A tyrosine on a loop, with lysines close by, marks this site on an L,D-transpeptidase catalytic domain-containing protein from Bacteroidota. The design facing it is a 76-residue minibinder. All structures and outcomes here are computed, so they are plausible predictions that no measurement has checked.

Target sequence: MKNKINLFVIIFLLASFNNSYSNTFVPIQIKNIIIKNISSKKIKVDKNITVENYFQFLDSIVIKYDSITSYKLTEHLLVRANPWIINTLKNTDYYLMKEKDSFIYNQKKMIVLKKGDQLILPNYKLAKKLLNLFENTKIDVNIPEFKLRIFENSKELYNFSVRVGRNEKKYLKMAGRVLDLKTKTGEGTIVRHERFPDFYNPANGHQYFVTNRDDEKVTKLPQIPFIETEINGLRYGQLIHPTTNPKTLGKAYSNGCIGTKESDIWVIYYYAPINTKISIRYDLNIKDAVSGKNVFLKDIYGYSKKK

Starting binder: MKKNYKLILESQQLDVLKEQVDDFKRVAKTPYTKKTKKVGEYTRATIRFKVTKKKAEEVEDGLFQELDGDFELVEE

Backbone model:
């Protein structure tokens, strides 16, 4: 060869052409503008989804669509963009179904997303708004009130009845030591979600799958998330979780965990992603939000009598 | 073959103890006797019932769910 000038001209033209197209400022700006301004995309649910399959289905959606969003798609972000889903999950509550004269033995088989339902894939603007709401969300638990509240931007959105730990110190055979059963106060965050809780008898290692309800009927244990807190830097066993026996709500009954209705835990779970702030306090003097007057609560732990 | 079982429930709070006894009733669904007495700061309910070993294991599993392990169950 011959003709080195021809080869050089060919290589130079290809290099110049590629550099011109790949480095143009306009395509990069158009991409950024298009991503930010694209309307929310809709995702069609192509089959009925039960509670049992719900989390796997959501995970598949997140994996599939995270690659095309300009933000990190998460289960919590997706569901907060589709708040009607929270209502379908709440409506699987055993006692709500009982109010409708419907006995549900196995709530995991209840349909929560129907074929033909549409999910909004949030656009950048909506996603940024929801992420900001998460950063400004706080869980507040006032122990003597038996209340868990969710705040967004200092505005109370939800007020739930809970059960709390009882006022006892007791040797528990399972723990092999004396435990203080009071719910511990302090400041912290949500540190873990357990979407697939398993239930064991720790004395014999048996896994159990059924629960005795307040109406004396037996059902399967529901699949509802458990929420782990870290309070004052300690991750010691103080969960927020549903109870299958809501007659104990409004009482100091547990071994320290905060118990809720099944329906209420679905709201808490989706409003409180990992790192959501939580405050657990013991305030006997409250202001009634309806009447505006001060109320002095029962001192269920006896703190005002014991110095 | 049915055997005799003793369940001990204790609380400093009488309303809690009553709820624990009601939880036993709901879980076990069996005839029983109950005696209560004060033991220091606690009120103790001693519950006795007669069931098969298999039924007693089912009752124990249900009590762990309801009482968070706050009980003692023994075969007599």
């Amino acid at each position: 060869m011959k003709n080195k000038i021809n080869l050089f001209v060919i290589i130079f033209l290809l290099a110049s052409f590629n550099n011109s197209y790949s480095n143009t400022f306009v395509p990069i700006q158009i991409k950024n503008i298009i991503i930010k301004n694209i309307s929310s995309k809709k995702i069609k649910v192509d089959k009925n989804i039960t509670v049992e399959n719900y989390f796997q289905f959501l995970d598949s959606i997140v994996i599939k669509y995270d690659s095309i969003t300009s933000y990190k798609l998460t289960e919590h972000l997706l569901v907060r963009a589709n708040p009607w889903i929270i209502n379908t999950l709440k409506n699987t509550d055993y006692y709500l179904m009982k109010e409708k004269d419907s006995f549900i033995y196995n709530q995991k088989k209840m349909i929560v997303l129907k074929k033909g339902d549409q999910l909004i894939l949030p656009n950048y603007k909506l996603a940024k708004k929801l992420l900001n709401l998460f950063e400004n969300t706080k869980i507040d638990v006032n122990i003597p009130e038996f209340k868990l509240r969710i705040f967004e931007n200092s505005k109370e959105l939800y007020n739930f009845s809970v059960r709390v730990g009882r006022n006892e110190k007791k040797y528990l055979k399972m723990a092999g030591r004396v435990l203080d059963l009071k719910t511990k106060t302090g400041e912290g965050t949500i540190v873990r979600h357990e979407r697939f809780p398993d239930f064991y008898n720790p004395a014999n290692g048996h896994q159990y799958f059924v629960t005795n309800r307040d109406d004396e009927k037996v059902t399967k244990l529901p699949q509802i998330p458990f929420i782990e807190t870290e309070i004052n830097g300690l991750r010691y066993g103080q969960l927020i979780h549903p109870t299958t026996n809501p007659k104990t709500l409004g009482k100091a009954y547990s071994n320290g965990c905060i118990g809720t209705k099944e329906s209420d835990i679905w709201v808490i779970y989706y409003y409180a992603p990992i790192n959501t702030k939580i405050s657990i306090r013991y305030d006997l003097n409250i202001k009634d939000a309806v009447s505006g007057k001060n109320v002095f609560l029962k001192d269920i732990y006896g703190y005002s009598k014991k110095k | 073959m049915k055997k005799n079982y003793k369940l001990i429930l204790e609380s400093q709070q009488l309303d809690v103890l009553k709820e624990q006894v009601d939880d036993f009733k709901r879980v076990a669904k069996t005839p029983y006797t109950k005696k209560t007495k004060k033991v220091g700061e606690y009120t103790r309910a001693t519950i006795r019932f007669k069931v098969t070993k298999k039924k007693a294991e089912e009752v124990e599993d249900g009590l762990f769910q309801e009482l968070d392990g706050d009980f003692e169950l023994v075969e007599e």

That tyrosine, target Tyr253, meets the binder's first helix. The second helix lies against the target's Asn201 to Thr211 stretch, while the first strand and nearby loops reach target Arg166 to Leu172. Each trial mutates the best design so far, the parent sequence.

Trial 1, E10Q+F64S, is predicted to make the interaction much weaker than the parent sequence's. Binder Glu10 hydrogen-bonds through its backbone to target Lys170, and Phe64, on the second helix, rests against target Met174, Asn201, Pro202 and Ala203. The variant has no reliable placement. Losing the ring is a plausible cause, although the two mutations cannot be separated.

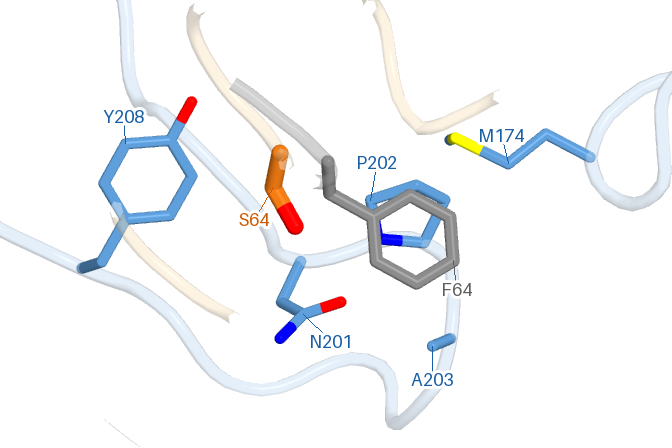
F64S, with the old side chain gray, the new one orange, and target Met174, Asn201, Pro202, Ala203 and Tyr208 blue. The close-ups each come from a single predicted structure, whose polar contacts are dashed; some don't hold up in repeat predictions, and the text doesn't count them.

In trial 2, the expected effect of F64Y+E72M on affinity is strongly detrimental. Binder Glu72 only grazes target Lys173, while tyrosine at 64 keeps the ring and adds a hydroxyl. The patch around target Pro202 may have no room for that polar group, but without a dependable model of the complex this remains an inference.

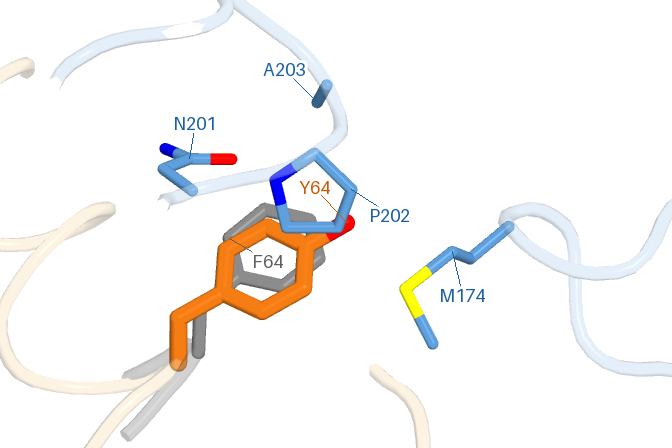
F64Y laid onto the parent's pose, beside target Met174, Asn201, Pro202 and Ala203.

Carrying K29A+Q65T in trial 3, the binder is expected to attach less firmly. Its Lys29 hydrogen-bonds to target Asn212 and the backbone of Glu216, and its Gln65 lies against target Tyr208 while bonding to Thr211. Alanine cannot make those side-chain bonds and threonine probably lacks the reach, though the new pose is uncertain.

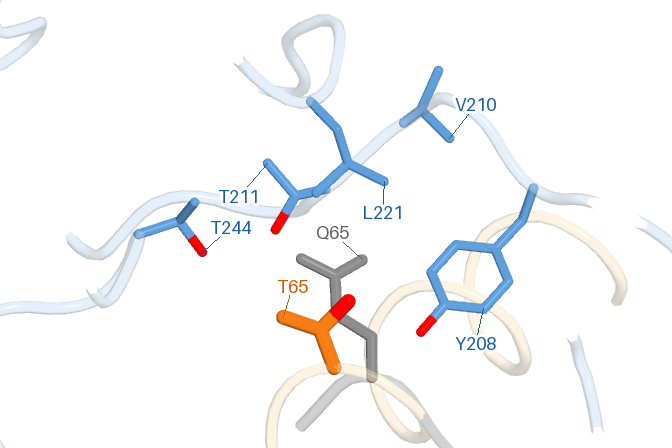
Q65T among target Tyr208, Val210 and Thr211.

Trial 4, E57Q+G69D, is modelled as probably tighter than the parent sequence. Neither binder position had a persistent contact before. Gln57 now brushes target Asn204 and His206, while Asp69, in a loop, settles against target Leu172, Lys173 and Met174 and hydrogen-bonds to the backbone of the latter two. A carboxylate suits exposed backbone amides, which could explain the gain, but neither mutation is tested alone. Both are carried forward.

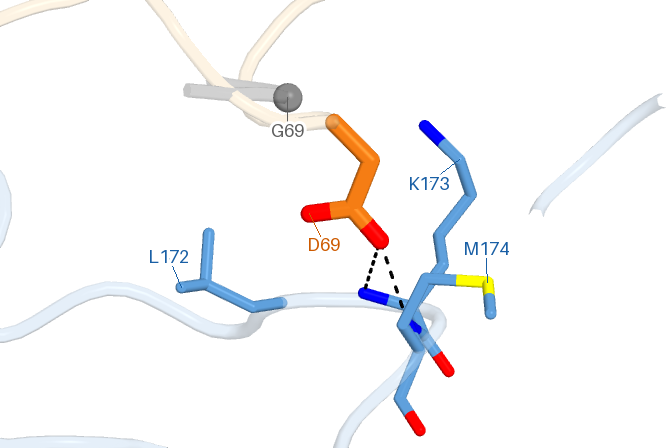
G69D alongside target Leu172, Lys173 and Met174.

For E10L+E60W, trial 5, predicted binding falls far below the new parent sequence. Binder Glu10 contributes its backbone bond to target Lys170, and Glu60 by now only skims target Asn201 and Asn204. No convincing pose emerges. Tryptophan might crowd those polar side chains, but the old contacts explain little of so large a loss.

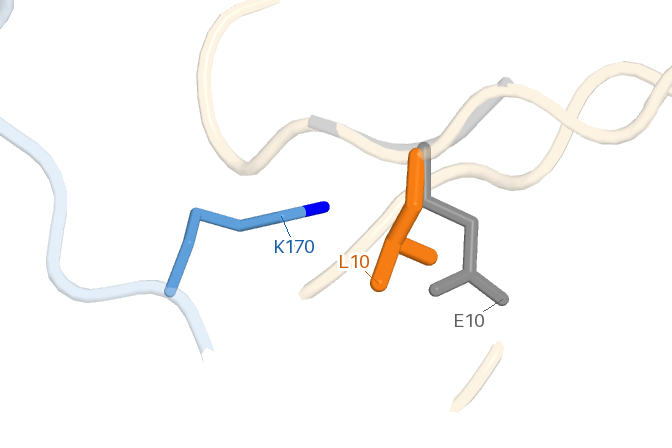
E10L superposed on the parent's pose, near target Lys170.

Trial 6, Y42E+F71D, brings a large decrease in computed binding. Binder Tyr42 bonds to the backbone of target Lys169 and leans on Lys170, while the backbone of binder Phe71 bonds to target Lys173. The variant cannot be placed with confidence. Acids might seem suited to these lysines, but removing both aromatic rings may undermine the packing that supports this edge of the binder.

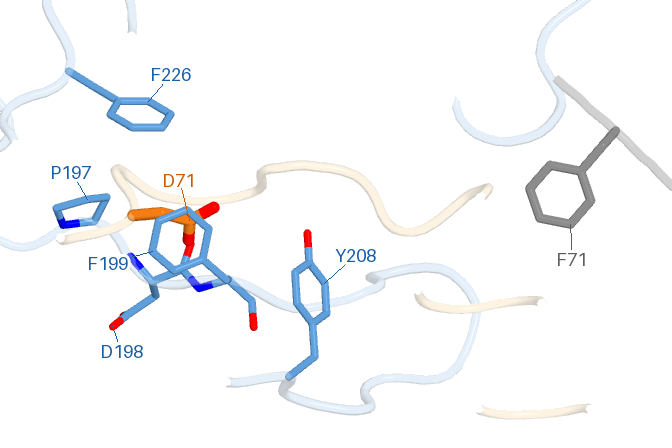
F71D laid onto the parent's pose, with target Pro197, Asp198, Phe199, Tyr208 and Phe226.

Relative to the parent sequence, R26E+D70E in trial 7 makes the predicted interaction much weaker. Binder Arg26 bonds to the backbone of target Asn212 and touches Asp214, and binder Asp70 forms salt bridges with target Arg166 and Lys170. The new arrangement is unresolved. Glutamate at 26 may be repelled by Asp214, and the longer acid at 70 may fit its partners poorly.

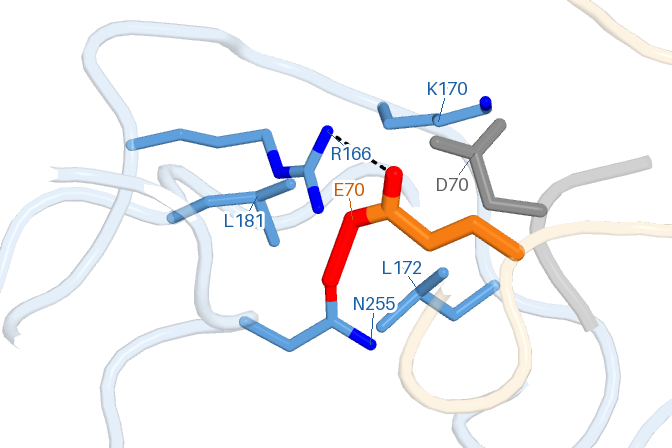
D70E with target Arg166, Lys170 and Leu172.

In trial 8, F64L+E66Q is highly detrimental to modelled affinity. Leucine at 64 still meets target Asn201 but exchanges Pro202 for Tyr208. Glutamine at 66 stays against target Asn245 but, being neutral, gives up the salt bridge to target Arg163. Binder Glu19 and Gln20 also lose backbone bonds to target Tyr253, suggesting that changes on the second helix can unsettle the first.

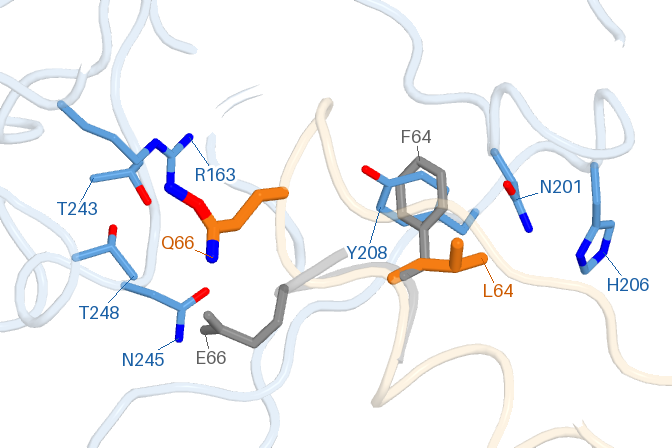
F64L+E66Q, with the old binder laid onto the new pose, near target Arg163, Asn201, Tyr208 and Asn245.

With E10K+Q13A, trial 9, the binder is predicted to hold far less firmly, and it finds no well-defined pose. Alanine removes the amide with which binder Gln13 bonds to the backbone of target Asn167, and lysine at 10 puts a positive charge near target Lys170. Glutamine, leucine and lysine at 10 all accompany losses, so the acid may help electrostatically, though each comes with another mutation.

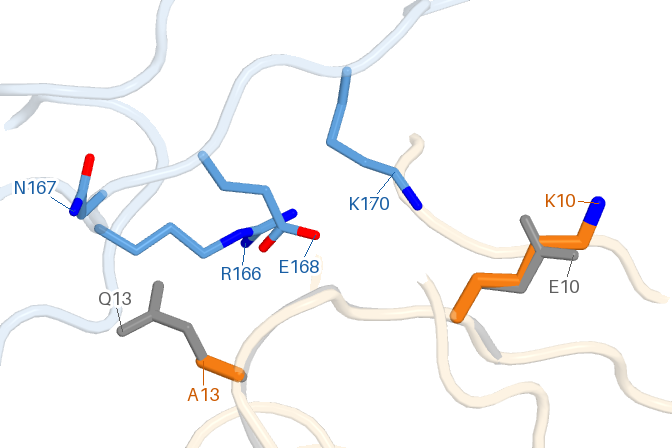
E10K+Q13A superposed on the parent's pose, beside target Arg166, Asn167, Glu168 and Lys170.

Trial 10, Q57R+F64I, is modelled as probably much looser than the parent sequence. Arginine at 57 loses the light touch on target Asn204 and His206, and isoleucine at 64 keeps target Pro202 but leaves Asn201. Hydrogen bonds from binder Lys29 to target Asn212 and binder Asp61 to target His206 also disappear. A branched aliphatic side chain may cover this surface less well than a flat ring.

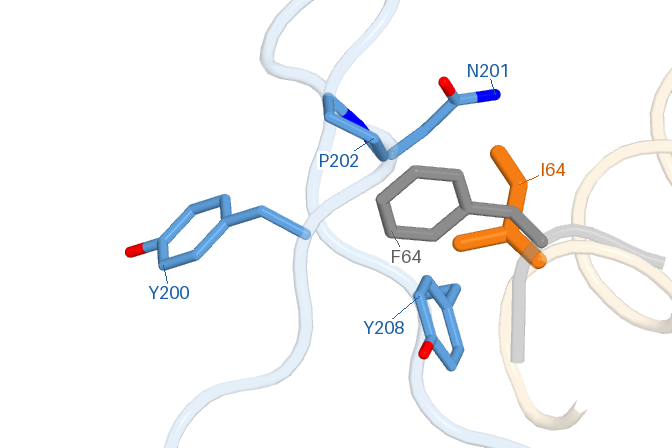
F64I with target Tyr200, Asn201, Pro202 and Tyr208.

The calculation places R26H+E66D, trial 11, below the parent sequence. Histidine at 26 leaves target Asn212 and Asp214 to bond with Glu216, while aspartate at 66 retains the bridge to target Arg163 and adds a bond to Thr243. These look reasonable locally, but the binder shifts. Its Asp15 gains contact with target Tyr253 as its Glu19 and Gln20 lose their backbone bonds there, and Glu19 loses its bridge to target Lys251, apparently a poor trade.

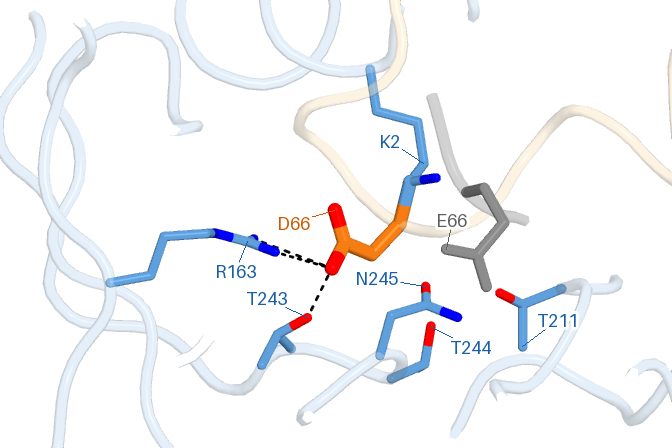
E66D, with the old binder laid onto the new pose, near target Arg163, Thr243 and Asn245.

For E19D+Q20N in trial 12, computed binding decreases sharply. Binder Glu19 pairs with target Lys247 and Lys251, and both it and Gln20 rest on target Tyr253 and bond to it through their backbones. Each mutation preserves the functional group but removes a methylene. The variant has no trustworthy pose, though lost reach and packing surface would be a sensible explanation.

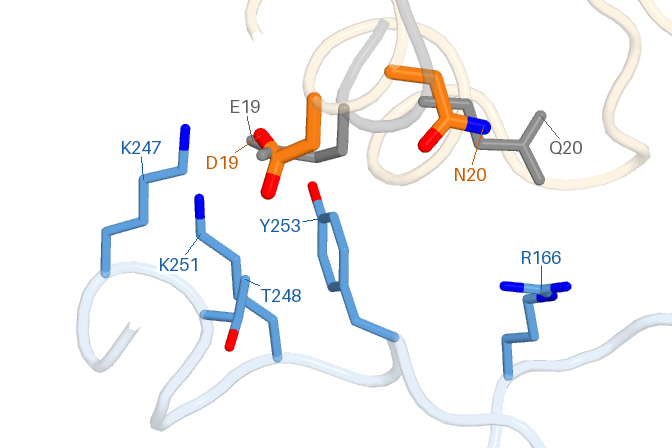
E19D+Q20N facing target Lys247, Lys251 and Tyr253.

Trial 13, Q12N+V16Q, makes the predicted interaction weaker than the parent sequence's. Asparagine at 12 keeps the backbone bond to target Glu168 and adds packing, and glutamine at 16 contacts target Arg166 and Tyr253 as valine did. Local contacts therefore do not explain the loss. It may instead reflect binder Glu19 and Gln20 again losing their bonds to Tyr253.

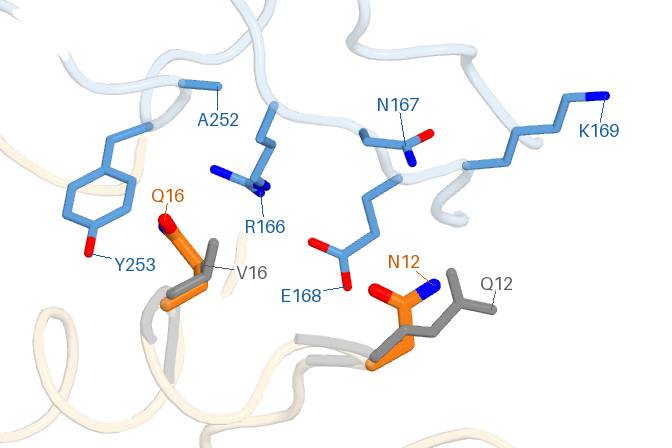
Q12N+V16Q near target Arg166, Glu168 and Tyr253.

In trial 14, the expected effect of E19W+R26M on affinity is beneficial. Tryptophan at 19 forfeits the salt bridges to target Lys247 and Lys251 but keeps the packing against Lys251 and Tyr253, along with the backbone bond to the tyrosine. Methionine at 26 replaces arginine's contacts with packing against target Asn212, Arg213 and Asn245. The bridge from binder Glu66 to target Arg163 also goes, so covering surface may matter more here than pairing charges. Both mutations join the parent sequence, their separate contributions unknown.

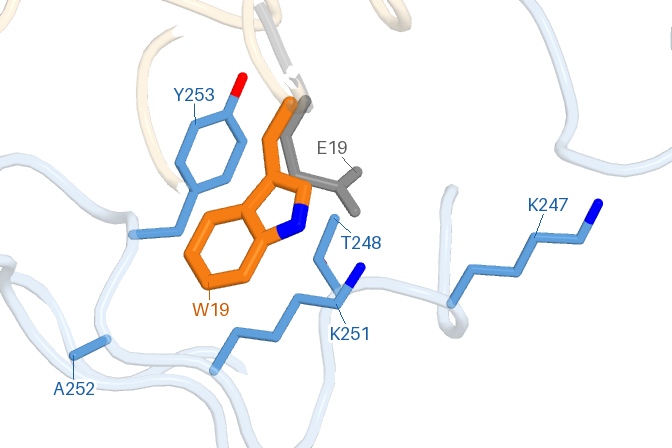
E19W beside target Lys247, Lys251 and Tyr253.

Carrying S11T+V27I in trial 15, the binder is predicted to attach more firmly. Threonine at 11 preserves serine's hydrogen bond to target Glu168, and its branched side chain generally suits a strand. Isoleucine at 27 sits against target Asn212, which valine scarcely reached, and the backbone of binder Leu67 gains a bond to target Asn255. Either mutation could be responsible, and both are kept.

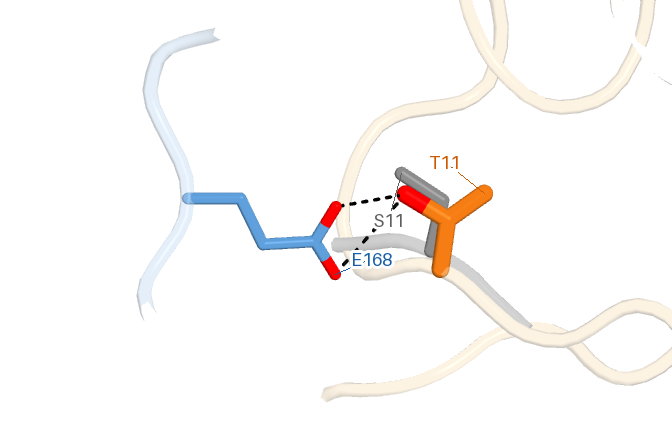
S11T next to target Glu168.

Trial 16, Q20R+D61E, is modelled as probably far looser than this parent sequence. Arginine at 20 loses glutamine's hold on target Tyr253 and finds no lasting partner. Glutamate at 61 touches target Tyr208 and Val210 but lacks aspartate's bond to His206. The binder moves, and its Trp19 loses both its packing against target Lys251 and its backbone bond to Tyr253. The longer side chains may not fit the previous seating.

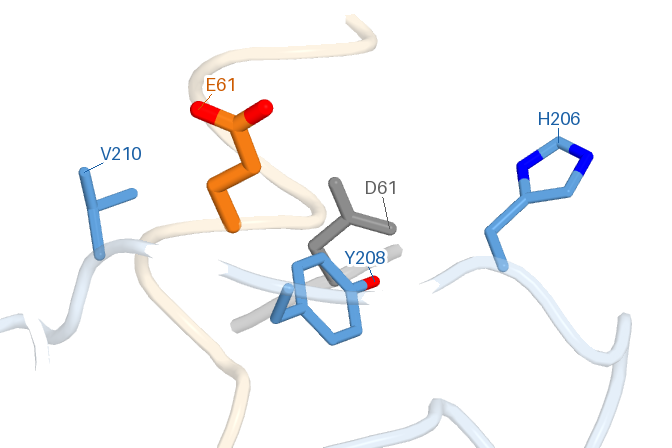
D61E with target His206, Tyr208 and Val210.

The best design is therefore that of trial 15, S11T+E19W+R26M+V27I+E57Q+G69D, predicted to bind far better than the starting binder, with a confidently modelled interface.

Final binder: MKKNYKLILETQQLDVLKWQVDDFKMIAKTPYTKKTKKVGEYTRATIRFKVTKKKAQEVEDGLFQELDDDFELVEE

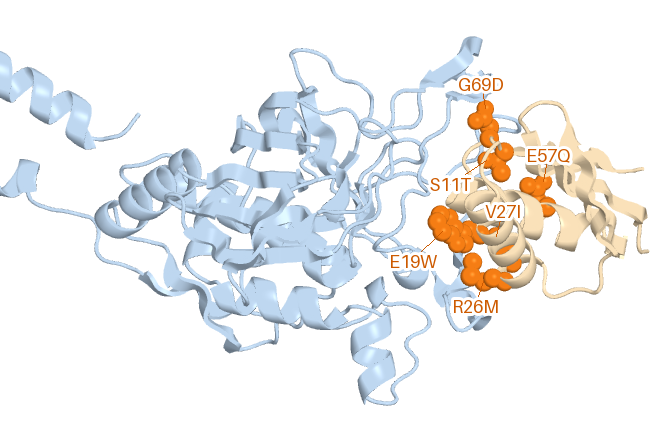
The final complex, with the target pale blue, the binder pale orange and side chains that differ from the start as orange spheres.

The predictions favor a first helix seated closely on target Tyr253, with valine at 16, tryptophan at 19, glutamine at 20 and a hydrogen-bonding aspartate at 23. Farther along, they favor hydrophobic side chains at 26 and 27 against target Asn212, and lysine at 29 reaching target Glu216. The second helix does best with phenylalanine at 64 over target Asn201 and Pro202, aspartate at 61 for target His206 and glutamine at 65 for target Thr211. In the following loop, binder Asp69 meets the target's backbone and Asp70 pairs with target Arg166 and Lys170, while binder residues 10 to 13 and Tyr42 hydrogen-bond along target Asn167 to Lys170.

Because the mutations come in pairs, these individual preferences remain inferences. With that caveat, the predictions argue against replacing the binder's Phe64 or Glu10, exchanging its aromatic residues for acids, changing the length of well-placed polar side chains, or disturbing the first helix's backbone bonds to target Tyr253.